# Side-chain swaps in a minibinder against Rpo5

A surface that mixes exposed aromatic rings, prolines and charged groups poses a chemical problem: a binder must cover the nonpolar parts without leaving polar groups cut off from water and unpartnered. The site examined here was such a surface on Rpo5, a subunit of DNA-directed RNA polymerase from TACK group archaea.

Target sequence: MKKKIDILEHELVPKHEVLDPKEAAEVLKNLGLHPWQLPWISIDDPVVKAIGAKPGDIVRIYRKSPTAGTSIAYRYVVVDVTKKTEA

Starting minibinder, 94 residues: GSPEEEEKLDQYLALYKASRFMAKVLSAKERKLFNMRMDRILKKMVKEGMSEEEFLNLIFKEVEIKDKKTKKKIRKYFEKNNAHKKIYKLYKSQ

Co-folded model of the target and the binder:
């Protein structure tokens, strides 16, 4: 638990950031989605904890993909993780 | 942007702020039910043209919110922020 700064700096860990309300609304509008319709991410995820995200937050993830280069994903923070994987 | 885009953004902002408010005031069990059932609740609200009171009572029932203090906080939030009307317009326009 004392290494959270190291986990955020690790190159294999994608960058994560919590969106402010206006930015979240813009993302949701562009996607045509409600917050809870986004794929979910657990409050217990180590990076979610490290950035201080809370239930109901939307997190933007910058992913490096072998095929697509850098891509952006959005996740909705939840307490219960028994959930949304992409179909 | 255009007045239409600004209105739609305001509607999405109202939805997002309401969902964050709900995440703050609900227990973990209530949040799970909220996340699972709100799409159904919103569809029913629009289909039946529910008033704010009818909409909130449906939320309280479906999310199984029993604590009167929590219900009062939610009623106050929706009234103060005109959230039902903005969310209704947003969901009806989809």
């Amino acid at each position: 638990m004392k290494k959270k700064i190291d986990i955020l700096e690790h190159e294999l860990v994608p960058k994560h950031e919590v969106l402010d309300p206006k930015e979240a609304a813009e993302v949701l509008k562009n996607l045509g989605l409600h917050p809870w319709q986004l794929p979910w991410i657990s409050i217990d995820d180590p990076v979610v904890k490290a950035i201080g995200a809370k239930p109901g937050d939307i997190v933007r993830i910058y992913r490096k993909s072998p095929t697509a280069g850098t891509s952006i994903a959005y996740r909705y923070v939840v307490v219960d993780v028994t959930k949304k994987t992409e179909a | 942007g255009s007045p239409e885009e600004e209105e739609k953004l305001d509607q999405y902002l109202a939805l997002y702020k309401a969902s964050r408010f709900m995440a703050k005031v609900l227990s973990a069990k209530e949040r799970k039910l909220f996340n699972m059932r709100m799409d159904r609740i919103l569809k029913k609200m629009v289909k039946e043209g529910m008033s704010e009171e009818e909409f909130l009572n449906l939320i309280f029932k479906e999310v199984e919110i029993k604590d009167k203090k929590t219900k009062k906080k939610i009623r106050k939030y929706f009234e103060k922020n005109n959230a039902h009307k903005k969310i209704y317009k947003l969901y009806k326009s989809q």

All structures were predicted, and every outcome was computed from the modelled interface rather than measured. Each trial applied one or two swaps to the incumbent, the best design so far, and the swaps were carried forward only if the variant ranked higher. Swaps always refer to binder residues.

## The two contact helices and the C-terminus

In trial 1, M38V made the binder a looser predicted partner. Binder M38, in helix 2, lay against target W36. Valine still reached that ring, but binder F34 lost its contact with it, suggesting that the short, branched side chain supported the surrounding packing less well.

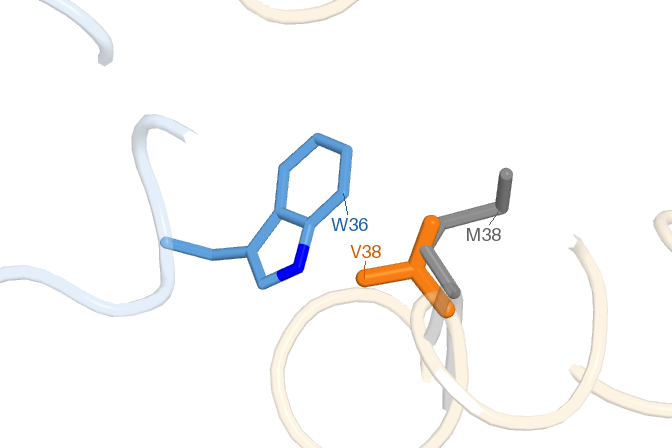
M38V beside target W36, with the old side chain gray, the new one orange and target residues blue. Here and below, any dashes link polar atoms that lie close in one sampled model; the description keeps to bonds found in a majority of the models.

In trial 2, Q94R was expected to leave binding about the same. The binder's terminal glutamine only grazed target H34, whereas arginine hydrogen-bonded to the backbone of target G32. A bond from a mobile chain end may gain little over bonds to water.

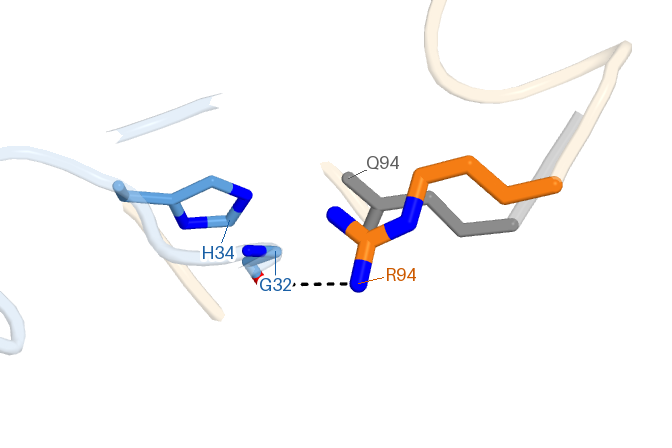
Q94R near target G32 and H34.

With L9I+R20E, trial 3, the modelled complex seemed more loosely bound. In helix 1, isoleucine kept the leucine's contacts with target E26 and K29 but lost target A25. Binder R20 had touched target G56 and formed a salt bridge with target D57, whereas glutamate set one negative charge beside another. Repulsion was a plausible cause, although neither swap was tested alone.

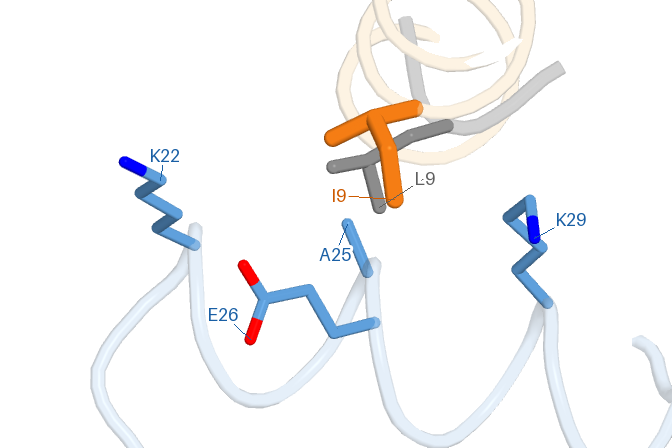
L9I with target K22, A25, E26 and K29.

Relative to the incumbent, A23Y in trial 4 weakened the predicted interaction. Binder A23, in helix 1, rested on target P55. Tyrosine kept that contact and added target Y76, but its bulk may have strained a close approach that suited a methyl group.

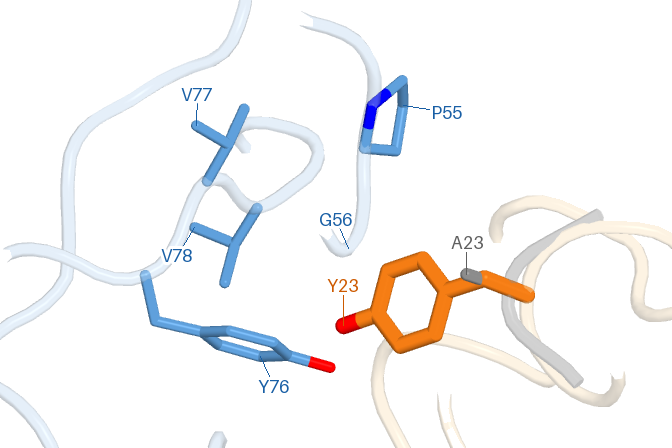
A23Y with target P55, Y76 and V78.

With Y12G+F34Y in trial 5, the binder's computed hold loosened sharply. Binder Y12 had covered target A25, L28 and K29, and binder F34 had met target W36. The variant could not be placed reliably, so its contacts were unknown. Glycine removes a side chain and tends to destabilize helices, but the added hydroxyl at position 34 may also have contributed.

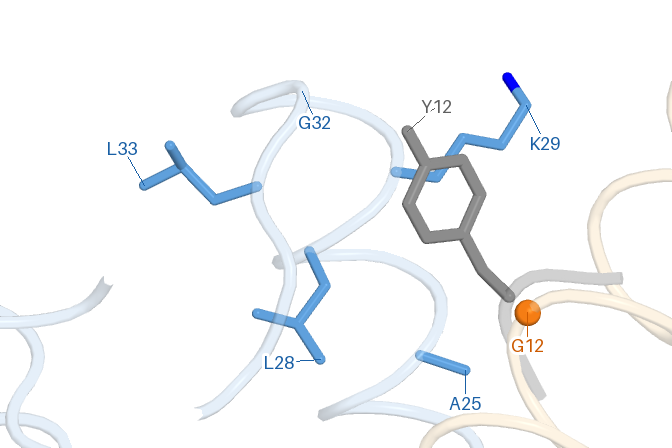
Y12G with target A25, L28 and K29.

Trial 6, A23F, was strongly unfavorable for predicted binding. Phenylalanine gave up the alanine's contact with target P55 and lay against target Y76 and V78. Together with A23Y, this suggested that the position had little room for a ring.

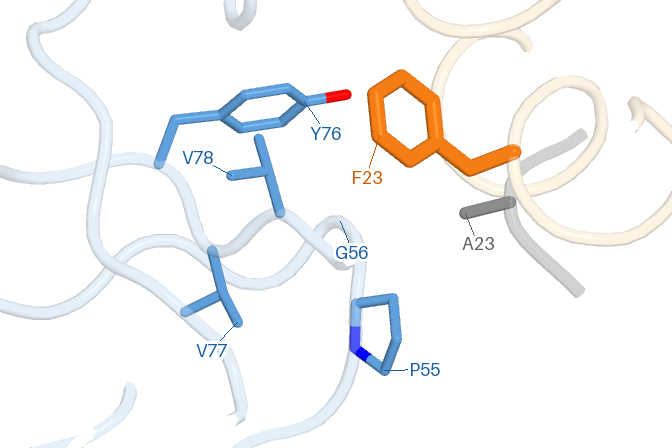
A23F near target P55, Y76 and V78.

Engineering in N35W, trial 7, gave the target a looser predicted partner. Binder N35, in helix 2, had touched target W36, W40 and Y76 and hydrogen-bonded to the last. Tryptophan retained only W36, and binder Y16, F34 and D39 each lost a contact, as though the indole had displaced the wider interface.

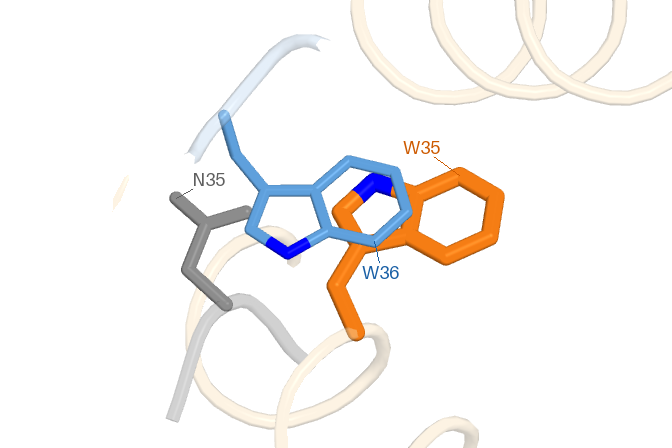
N35W beside target W36, with the old binder laid onto the new pose.

Adding L13F in trial 8 was expected to weaken binding. Binder L13, in helix 1, sat on target P21 and A25. Phenylalanine also reached target K22, but binder Y12 lost touch with target A25, so the larger ring probably gained its contact at a neighbor's expense.

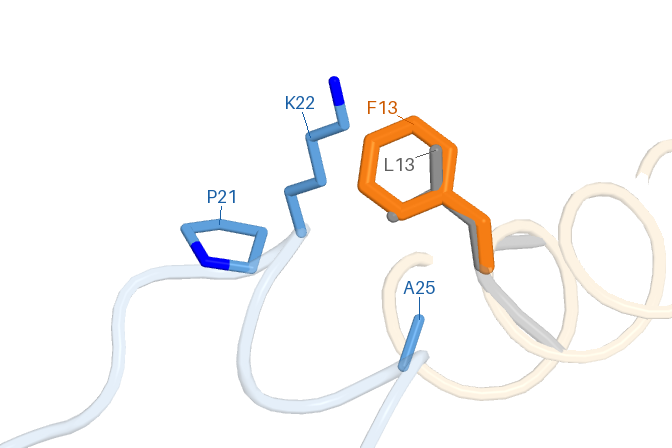
L13F with target P21, K22 and A25.

With Y12Q, trial 9, the modelled complex seemed far more loosely bound. Glutamine still met target A25, L28 and K29, yet binder L9 lost target K29, and binder L15 lost target H34 and P35. The broad aromatic ring apparently helped seat helix 1 in a way that a flexible amide could not.

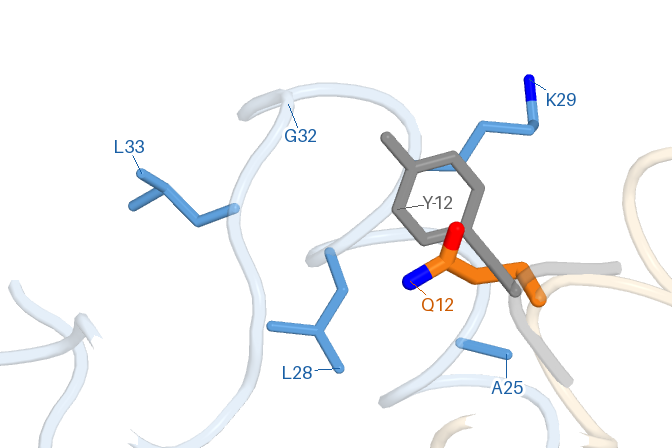
Y12Q against target A25, L28 and K29.

Compared with the incumbent, Q94L in trial 10 made the predicted interaction weaker. Both glutamine and leucine merely brushed target H34 from the binder's C-terminus, and the contacts did not explain the loss.

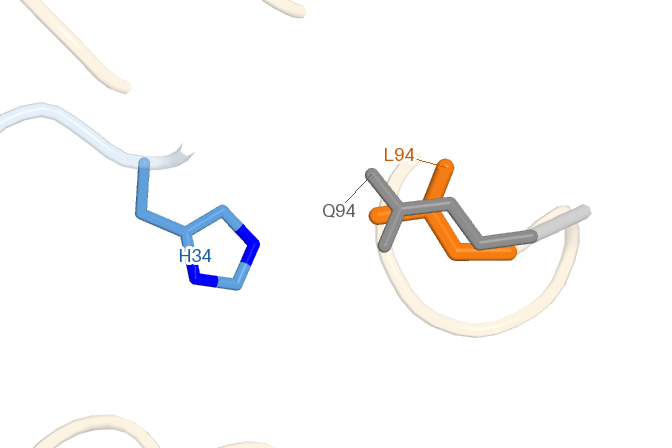
Q94L near target H34.

Once D39R was present, in trial 11, the computed hold loosened. Binder D39, in helix 2, had hydrogen-bonded to target H34, W36 and Q37. Arginine, longer and a donor rather than an acceptor, found no lasting partner, and binder Y16, F34 and N35 also lost contacts. The carboxylate thus appeared to anchor this region.

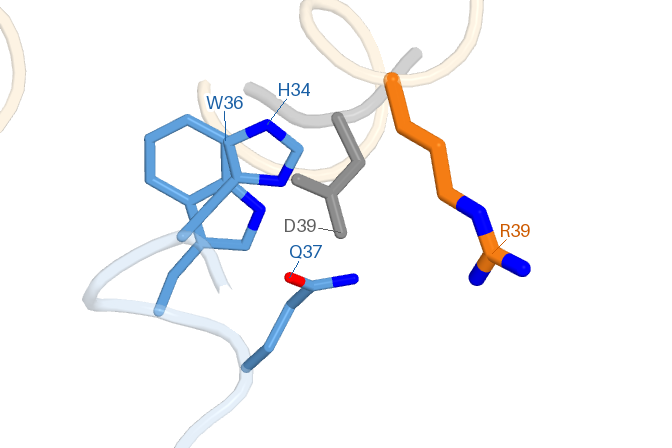
D39R with target H34, W36 and Q37.

## The middle of the binding face

Trial 12, A28L, was neutral for predicted binding. In helix 2, leucine turned the alanine's glancing approach to target V79 into a packing contact, which was apparently too minor to matter. The starting design remained the incumbent.

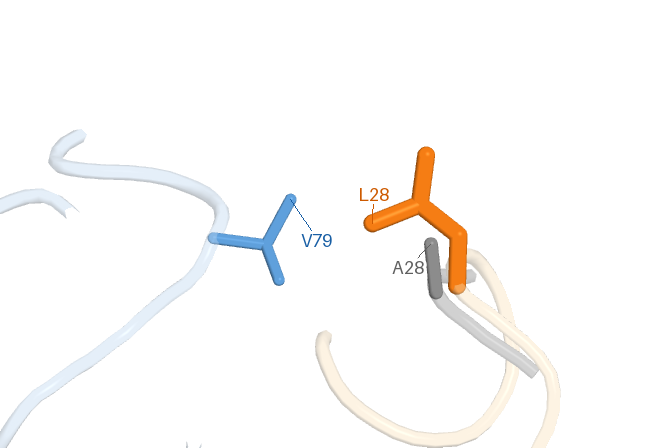
A28L beside target V79.

In trial 13, Y16F made the binder a tighter predicted partner and was carried forward. Binder Y16, in helix 1, occupied a nonpolar patch formed by target P21, A24, L28, P35 and I58. Phenylalanine kept all of these except P35. The likely benefit was that a hydroxyl no longer had to shed water to enter hydrophobic surroundings.

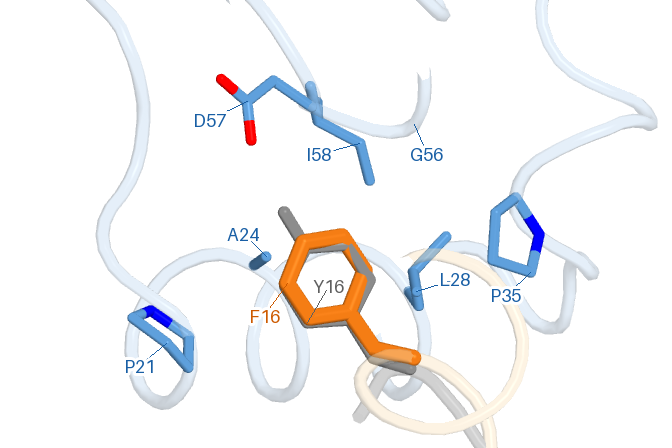
Y16F among target P21, A24, L28, P35 and I58.

Adding R20E+A23L to the new incumbent in trial 14 was expected to make binding much weaker. Glutamate again replaced the salt bridge to target D57 with a like charge, while leucine met target Y76 instead of P55. Both changes echoed earlier losses, but their shares could not be separated.

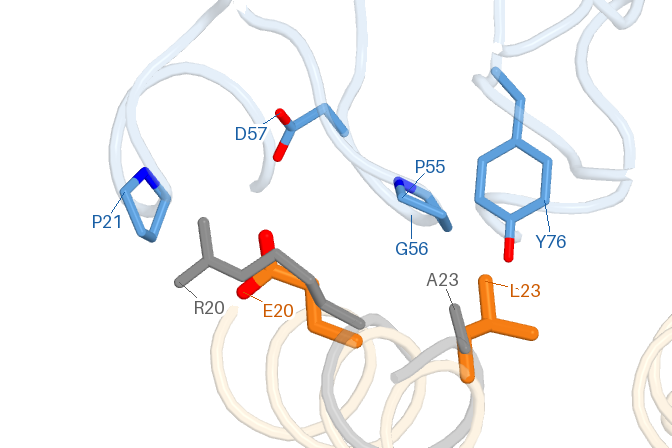
R20E+A23L with target P55, G56, D57 and Y76.

With S19R+N82D, trial 15, the modelled complex seemed much more loosely bound. In the incumbent, binder S19 fitted against target P35 and W36 and hydrogen-bonded to target Y76, while binder N82 lay in a loop without stable target contact. No dependable arrangement emerged for the variant. Crowding by arginine in helix 1 was a reasonable inference, though the loop swap could not be excluded.

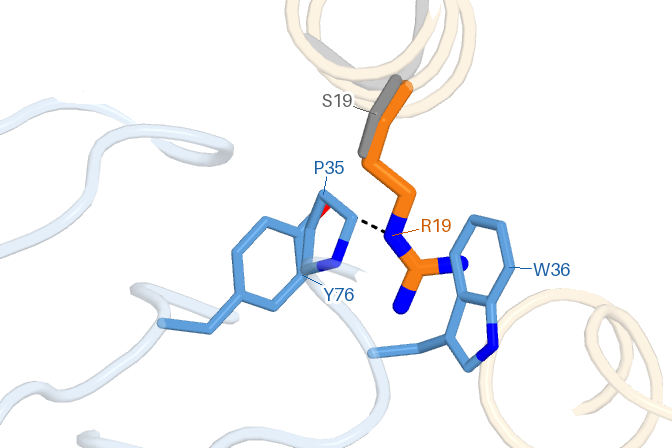
S19R with target P35, W36 and Y76.

Relative to the incumbent, R20Y+N35Y in trial 16 strengthened the predicted interaction, and both swaps were retained alongside Y16F. Binder Y20 lay over target G56 and D57, giving up the salt bridge. Binder N35 had by then touched only target W36 and W40; tyrosine kept both, added target Y76 and V78, and hydrogen-bonded to Y76. Broader packing may have outweighed the missing salt bridge and a lost contact between binder S19 and target P35, but neither swap could be credited alone.

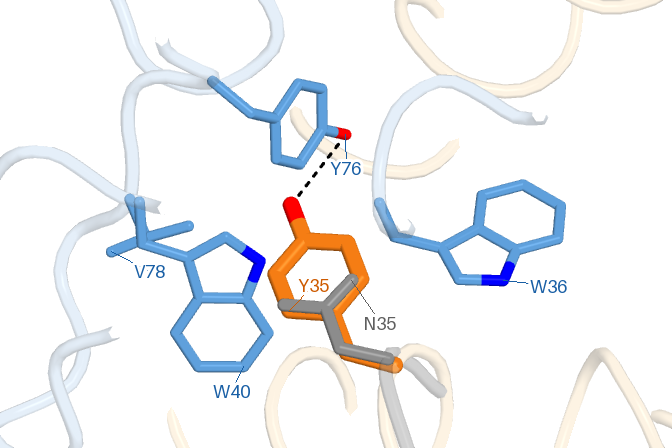
N35Y among target W36, W40, Y76 and V78.

With R31F in trial 17, the computed hold tightened, and the variant became the incumbent. In helix 2, arginine had touched only target V79, whereas phenylalanine spanned target P55, Y76 and V79, a largely nonpolar surface that probably suited the ring better. Hydrogen bonds appeared from binder Y20 to target D57 and from binder K32 to target T82, and binder A28 settled onto target V79. Binder Y35 meanwhile lost its packing and hydrogen bond with target Y76.

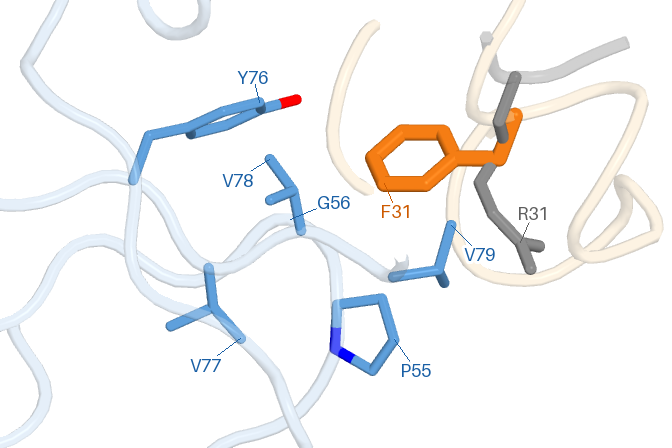
R31F with target P55, Y76 and V79.

## The rim of the interface

Trial 18, E5W, was neutral for predicted binding and was not kept. Near the start of helix 1, glutamate had scarcely reached target K29, and tryptophan lay against it. Covering a flexible, probably exposed lysine seemed to offer little.

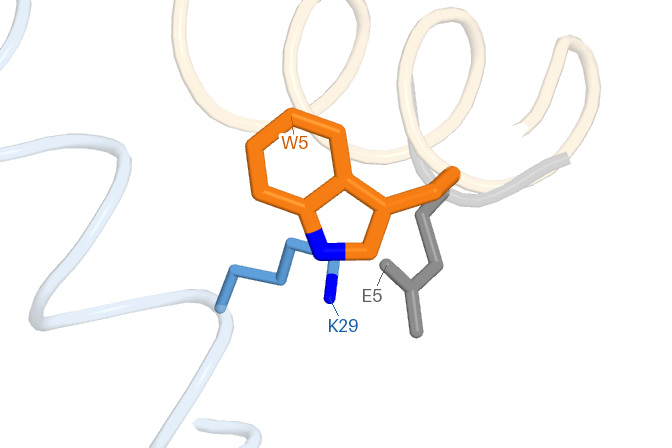
E5W beside target K29.

In trial 19, Y91F left the binder an essentially unchanged partner in the prediction, and the incumbent stood. Either ring, projecting from helix 5, rested on target H34, which suggested that the hydroxyl here was neither useful nor costly.

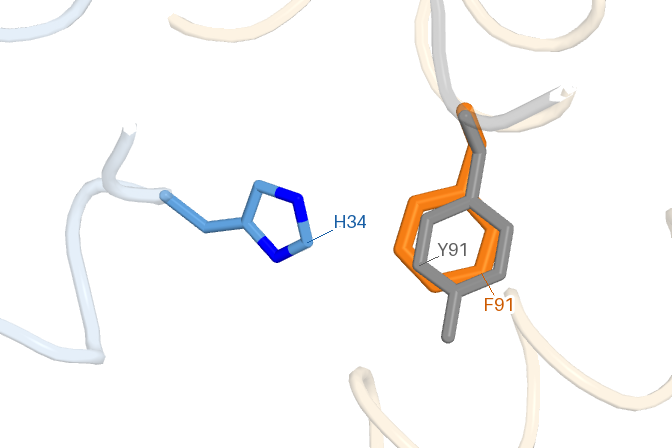
Y91F against target H34.

## The interface as a whole

The best design carried Y16F+R20Y+R31F+N35Y. It ranked far above the start, and its interface was predicted with confidence.

Final sequence: GSPEEEEKLDQYLALFKASYFMAKVLSAKEFKLFYMRMDRILKKMVKEGMSEEEFLNLIFKEVEIKDKKTKKKIRKYFEKNNAHKKIYKLYKSQ

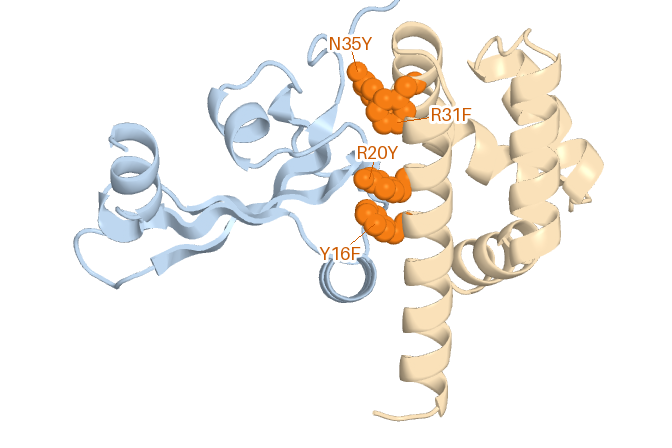
The final complex, with the target pale blue, the binder pale orange and side chains that differ from the start as orange spheres.

Along binder helix 1, the predictions favored tyrosine at position 12, leucine at 13 and phenylalanine at 16, together covering the nonpolar face around target P21, A25 and L28. Small residues were preferred at the close approaches: alanine at 23 against target P55 and, less certainly, serine at 19 against target W36.

Along helix 2, they favored phenylalanine at 31 over target P55, Y76 and V79, methionine at 38 on target W36, and aspartate at 39 to hydrogen-bond with target H34, W36 and Q37. Tyrosines at binder positions 20 and 35 were favored as a pair, lying on target D57 and W40 respectively.

The predictions argued against bulk at binder position 23, tryptophan at 35, loss of the ring at 12, charge reversal at 39 and, on evidence from paired swaps, an acid facing target D57. Extra contacts at the rim brought no clear gain. What the modelled target favored was aromatic cover where there was room for it, with the small residues and the polar anchor left in place.